Variants of a minibinder against a RimJ/RimL family N-acetyltransferase

The target was a protein N-acetyltransferase of the RimJ/RimL family from Rhodobacterales.

Target sequence: MIETDRLLLRPFEPRDLAAFAAINADPRVMRYFPSPKTDAETAEMLDRCAERWRTVGLAFSAVTDRDGRLLGMCGLHRPEGLPISPCVEIGWRLTPSAWGKGIASEAARAWLAWGWGQGLSEILAYTPTLNAPSRAVMARIGMAEAPELAFDHPEIAEGHPLRPMFVARIRRPAWPPSSPCAR

Starting binder sequence: MKKRKLSLDQAKEVLDILVLPGAEPERVDYEKRTIEYSKRGKRYRLKYRETKYAAVLERVEPIA

Predicted starting complex, target first:
């Protein structure tokens, strides 16, 4: 569990299902996916995230406010079957009421630092090229565009506007912090 | 992991990694692994843990 200024970041729990299902069913949230998710698909995702924490040691995770209300998802994941695999990606998906408040950036910075602490040297993010809001968050958290890694999503039909993927990358910062003269 | 002694300039670098930009460090407690900072007129205490690779955020709490 990580406690930021405004957020609690923790593994998903069974109690998150109803709220996360509503988020995944919302077409505003799922605008940059071919379709929203069914409740069954969300339940499967939630079970996989919980299992991956146990078996892999990292997974997409719950983002709540300090009162425990679910705002969405943010965390690290090892995607399978993509041209960029193997890698560690960071991702986020928030309820519309959490947009425009820097919440994705706040959660993502905490997870990047957590990943560095695990010894990761590089973390990627990818999203449809059309997803300008997510690309803006990637820039805000210090990720650089990686056009050499761009790919077409293999599960999205040829010609579909959402098929081209934008990729960004961030490398682990120096530790310990630089000297004043070397900054 | 051994505690790291941080200057205020180094604490600024840590804050820029762990939280949003605009946080200004005011006090470092090396034994407790805390940084007190201000942002937009509010004050906070950040607790971190240290690994051989990085400082990792544990919690942030508002302070008086």
């Amino acid at each position: 569990m990580i406690e930021t200024d405004r957020l609690l970041l923790r593994p998903f729990e069974p109690r998150d299902l109803a709220a996360f299902a509503a988020i995944n069913a919302d077409p505003r949230v799922m605008r940059y996916f071919p379709s929203p998710k069914t409740d069954a698909e969300t339940a499967e995702m939630l079970d996989r995230c919980a299992e991956r924490w146990r078996t892999v040691g990292l997974a997409f995770s719950a983002v709540t406010d300090r009162d425990g209300r679910l705002l969405g998802m943010c965390g690290l994941h090892r995607p399978e079957g993509l041209p960029i695999s193997p890698c560690v990606e960071i991702g986020w998906r928030l309820t519309p009421s959490a947009w425009g408040k820097g919440i994705a950036s706040e959660a993502a910075r905490a997870w990047l630092a957590w990943g560095w602490g695990q010894g990761l040297s590089e973390i990627l993010a990818y999203t449809p090229t059309l997803n300008a809001p997510s690309r803006a968050v990637m820039a805000r958290i210090g990720m650089a565009e990686a056009p050499e890694l761009a790919f077409d999503h293999p599960e999205i039909a040829e010609g579909h506007p959402l098929r081209p993927m934008f990729v960004a990358r961030i490398r682990r910062p120096a530790w310990p912090p630089s000297s004043p003269c070397a900054r | 992991m051994k505690k790291r002694k941080l200057s205020l300039d180094q604490a600024k670098e840590v804050l820029d990694i762990l939280v949003l930009p605009g946080a200004e460090p005011e006090r470092v407690d090396y034994e407790k692994r805390t940084i007190e900072y201000s942002k937009r007129g509010k004050r906070y205490r950040l607790k971190y843990r240290e690994t051989k690779y990085a400082a990792v955020l544990e919690r942030v709490e508002p302070i008086a």

All structures and binding outcomes described here were predicted by computation, and none was measured.

1. The binder change A55I gave much lower predicted affinity than the starting design, which served as the parent. A55, on strand 4, lay against target W175, whereas the mutant could not be placed reliably on the target. The branched isoleucine probably needed more room than the space beside the tryptophan ring allowed, and alanine was kept.

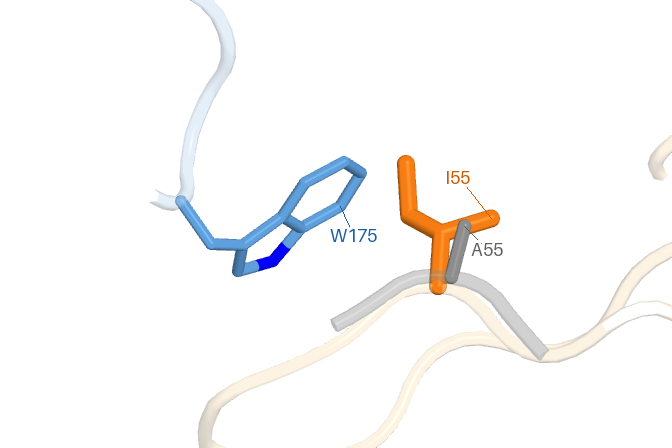
A55I near target W175, overlaid on the parent's pose, with the old side chain in gray, the new one in orange and the target in blue. In every panel, a dashed line is a polar contact in that particular model; the description keeps to bonds found in a majority of the models.

2. P62R was computed to be favorable, and this mutant became the parent. Neither proline nor arginine at this strand 4 position made a lasting contact with the target, so the contacts did not explain the gain. Proline lacks a backbone NH and often fits poorly in strands, so its removal may have helped the binder's own fold.

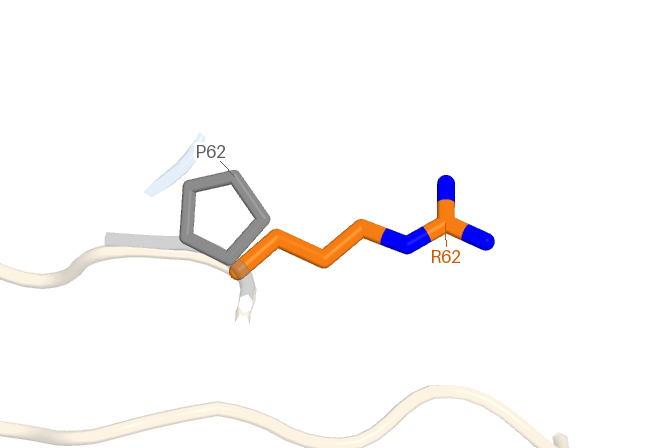
P62R, with no target residue near enough to be shown.

3. T51Y was far inferior to the parent by the score and was dropped. T51, on strand 3, rested against target G117 and hydrogen-bonded to its backbone, while the threonine's own backbone bonded to target W175. With tyrosine, the binding mode became uncertain. Although both side chains carry a hydroxyl, tyrosine holds it at the end of a large ring, probably too far out for such a close approach to the target backbone.

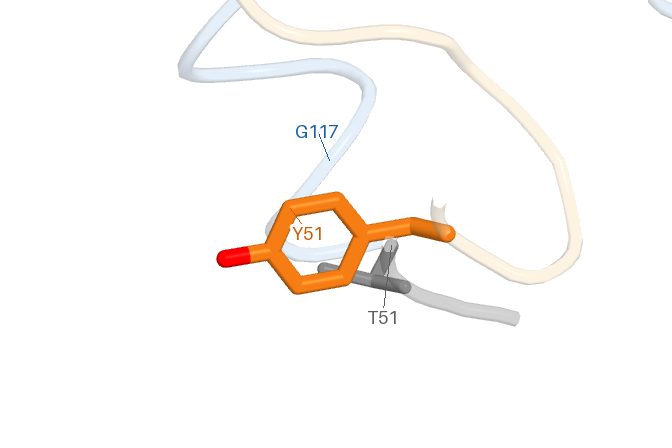
T51Y beside target G117.

4. Y44W/V60I was a poorer predicted binder, and the parent was retained. On strand 3, Y44 had leaned on target D5, but tryptophan found no consistent partner. On strand 4, I60 preserved the valine's backbone hydrogen bonds to target E3 and R66 and its packing against target T4 and D5. Elsewhere, binder Y53 lost contact with target Q118. The lost packing may account for the decline, although the effects of the two changes were not separated.

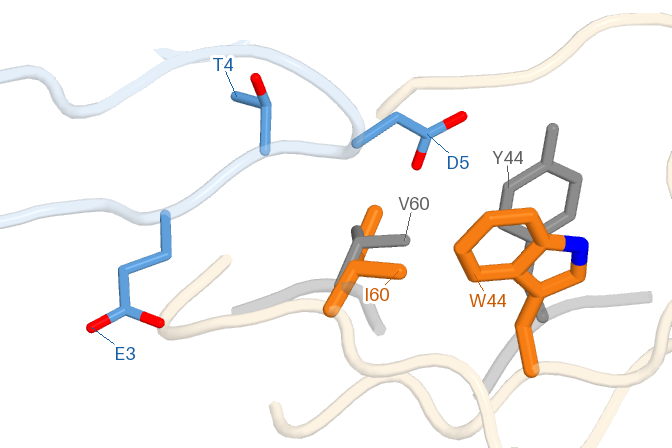
Y44W and V60I with target E3, T4 and D5.

5. Predicted affinity was much lower for D16R/Y53N, and neither change was kept. In the parent, the backbone of D16 in helix 1 hydrogen-bonded to target R109, and loop residue Y53 lay across target Q118, G119 and R172. No dependable complex was modelled for the mutant. Either a new positive charge near target R109 or the loss of the broad aromatic surface could have been responsible.

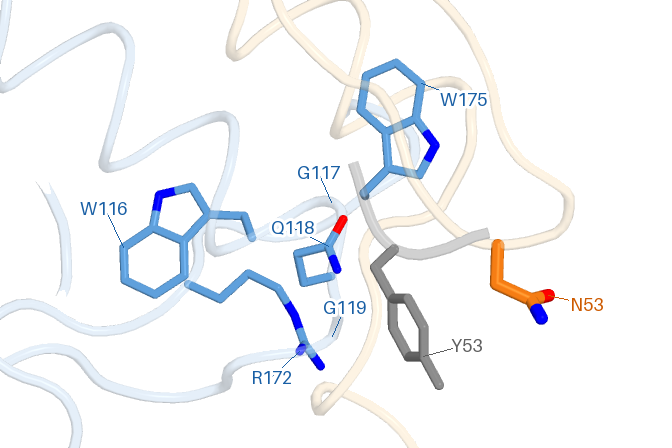
Y53N overlaid on the parent's pose, with target W116, G117, Q118, G119, R172 and W175.

6. L20M/V60E was computed to be strongly unfavorable and was set aside. Loop residue L20 touched target S105 and R109, and methionine additionally reached target R140. E60 kept the valine's contacts and added a hydrogen bond to the backbone of target D5. More contacts therefore did not mean better predicted binding. Placing a carboxylate beside the acidic target residues E3 and D5 may have been costly, but a penalty from methionine could not be excluded.

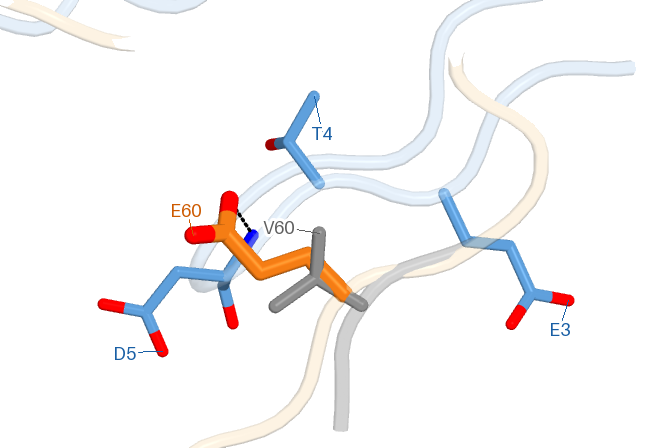
V60E alongside target E3, T4 and D5.

7. V56L/R59K produced a far poorer predicted binder, leaving the parent unchanged. Both positions lie on strand 4, where V56 had packed against target W114 and R59 against target E3. The mutant had no well-defined position on the target, although both changes were chemically conservative. Leucine may have been too long for the space at the target helix, or lysine may have failed to replace the flat guanidinium group.

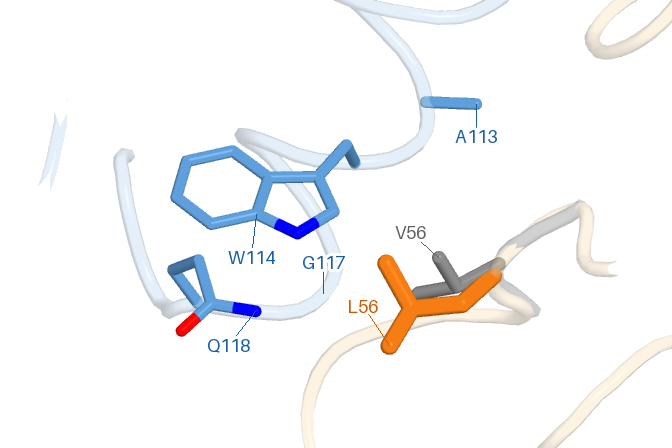
V56L facing target A113, W114, G117 and Q118.

8. By the score, D9I/E50I was markedly inferior, and it was discarded. D9, in helix 1, had only grazed target P180, and I9 made no persistent contact. On strand 3, isoleucine lay against target W175 just as E50 had. These small differences did not account for so large a decline.

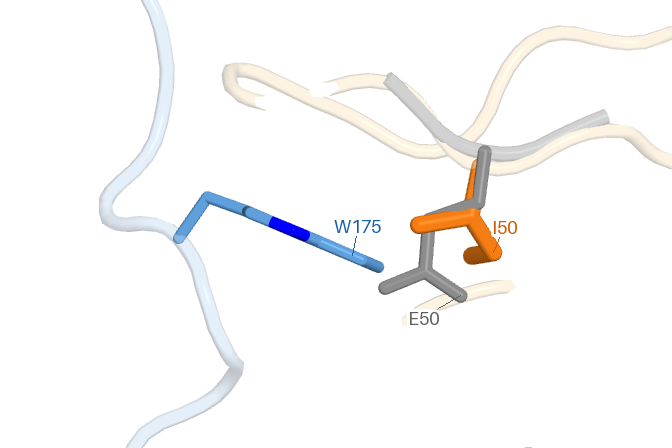
E50I next to target W175.

9. V14I/L18E lowered predicted affinity sharply and was not carried forward. Within helix 1 of the parent, V14 contacted target W175 and L18 brushed target R109 and A113. The mutant's placement was unreliable. An extra carbon at position 14 might have crowded the tryptophan, while a charge at position 18 might have disrupted hydrophobic packing, and the pair did not distinguish these possibilities.

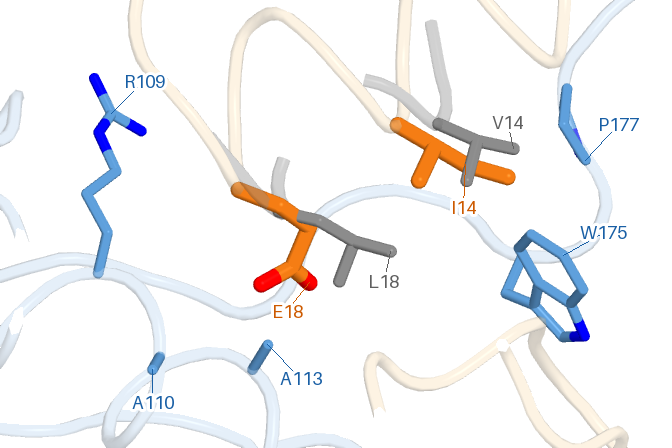
V14I and L18E overlaid on the parent's pose, with target R109, A110, A113, W175 and P177.

10. A54V was computed to be highly unfavorable, so alanine stayed. A54, on strand 4, sat against target W116, and the valine mutant yielded no convincing complex. As at neighboring binder position 55, the result suggested a tight fit against tryptophan, with room for a methyl group but not a branched side chain.

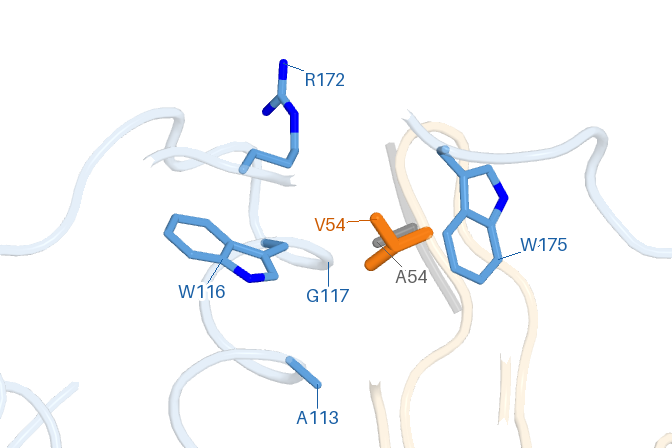
A54V among target A113, W116, G117, R172 and W175.

11. K3I/E58L left predicted affinity essentially unchanged, and the parent was kept. Loop position 3 had no regular contact with the target as either lysine or isoleucine. Position 58, on strand 4, retained its backbone-to-backbone hydrogen bond with target E3. That bond does not involve the side chain, which may explain why a very different residue was tolerated.

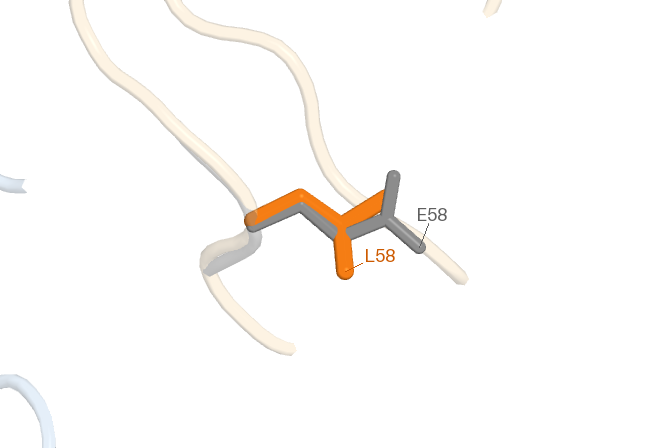
E58L, with no target residue within drawing distance.

12. P21D/K52Y was a much poorer predicted binder and was rejected. Both parent residues were in loops at the margin of the interface, P21 in slight contact with target R109 and K52 with target W175. The mutant could not be positioned with any certainty, which such light contacts did not explain. An altered shape in either loop was one possible cause.

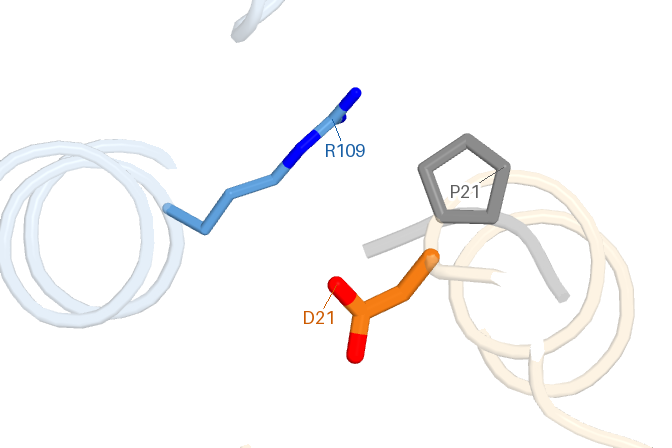
P21D overlaid on the parent's pose, near target R109.

13. With K12W, predicted affinity was far below that of the parent, and lysine was retained. K12, in helix 1, had no stable target contact, yet the mutant lacked a credible binding mode. No lost interaction accounted for this. The bulky indole may have interfered with the way the helix met the target's C-terminal loop.

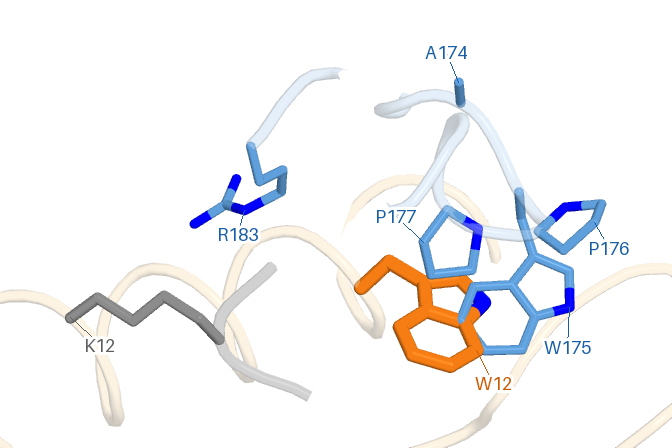
K12W overlaid on the parent's pose, with target A174, W175, P176, P177 and R183.

14. Y44R/E58Q was superior by the score and became the parent, with P62R still in place. R44 kept the tyrosine's packing against target D5 and added a salt bridge to it, while Q58 maintained the backbone pairing with target E3. Elsewhere, binder E13 gained packing with target S178, binder V56 with target A113, and the backbone of binder I17 bonded to target R109. The salt bridge was a plausible source of the gain, but removing a negative charge near target E3 may also have helped, and neither change was tested alone.

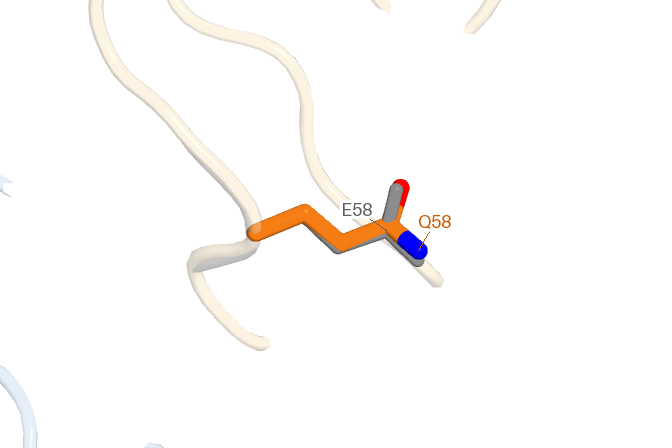
E58Q, with no target residue close enough to appear.

15. E13D was computed to be very unfavorable and was not adopted. From helix 1, E13 had packed against target P177, S178 and S179 and hydrogen-bonded to the backbones and side chains of both serines. Aspartate, one methylene shorter, kept only the proline contact, apparently because it could not reach the serines. Binder Q10 and E50 gained hydrogen bonds to the target P177 backbone and target W175, respectively. However, binder R4 lost its packing with target W175, binder L6 its packing with target P177, and binder I17 its backbone bond to target R109.

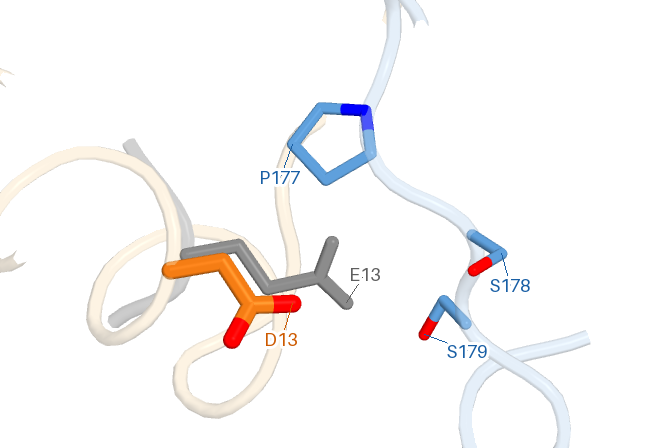
E13D with target P177, S178 and S179.

16. L57F proved greatly inferior by the score, and leucine remained. L57, on strand 4, fitted against target I2 and T4, whereas no trustworthy arrangement emerged for the mutant. Hydrophobicity alone seemed insufficient here, and the larger, rigid ring may have disturbed the adjacent backbone pairing.

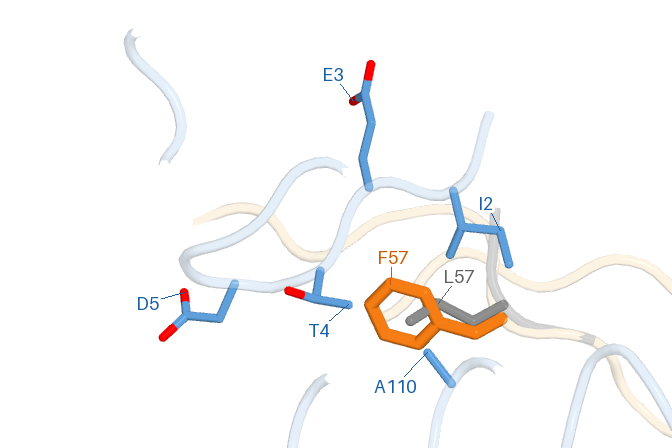
L57F near target I2, E3, T4, D5 and A110.

17. L20G gave much higher predicted affinity and was carried forward. In this loop, leucine had packed against target S105 and R109, while glycine only skimmed R109. The backbone hydrogen bonds of binder D16 and I17 to target R109 disappeared, and binder Q10 gained one to the backbone of target P177. The contacts alone did not explain so large a gain. Removing the side chain or freeing the backbone may have relieved strain and let helix 1 settle more comfortably.

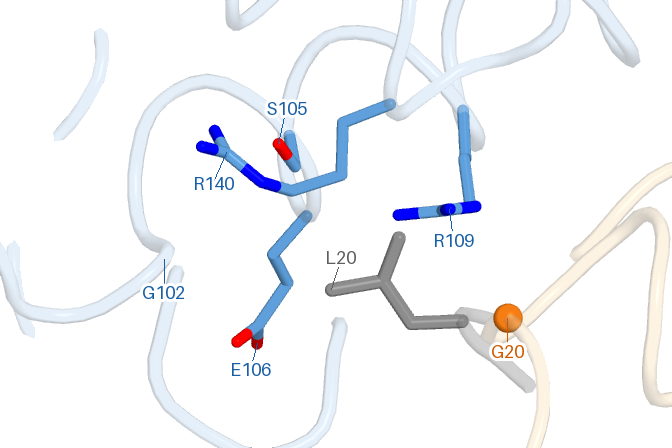
L20G with target G102, S105, E106, R109 and R140.

The best design was mutant 17, which carried L20G/Y44R/E58Q/P62R. It was a far better predicted binder than the starting design, and its interface was modelled with confidence.

Final binder sequence: MKKRKLSLDQAKEVLDILVGPGAEPERVDYEKRTIEYSKRGKRRRLKYRETKYAAVLQRVERIA

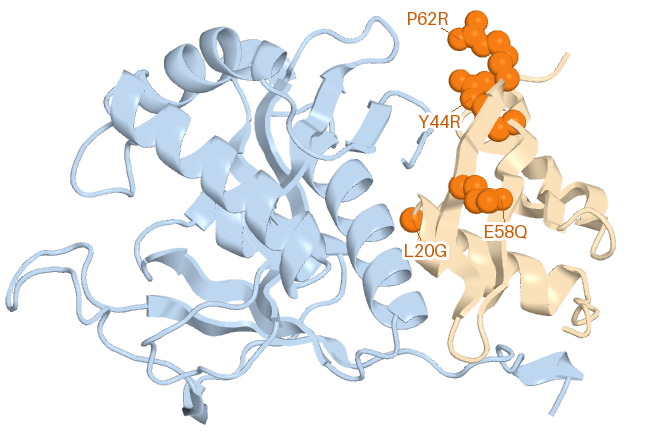
The final complex, with the target in pale blue, the binder in pale orange and the side chains that differ from the start as orange spheres.

Overall, the predictions favored a binder that paired strand 4 with the target's N-terminal segment. The backbones of binder positions 58 and 60 bonded to target E3, while binder L57 covered target I2 and T4 and could not be exchanged for phenylalanine. Around this acidic segment, the preferred combination was arginine at binder position 44, bridging to target D5, with a neutral residue at 58 and valine at 60, although the evidence came from paired changes.

Against target W114, W116, G117 and W175, the predictions favored small binder side chains: threonine at 51, alanine at 54 and 55 and, less certainly, valine at 56. Binder Y53 supplied an aromatic surface beside them. The target's C-terminal loop was held by binder R4, L6, Q10 and E13, with position 13 apparently needing the full reach of glutamate. Outside these main contacts, glycine at binder position 20 and arginine at 62 were preferred. The changes to avoid were added bulk at the closely fitted positions, a shorter acid at 13, tryptophan at 12 and, tentatively, new negative charge beside target E3 and D5.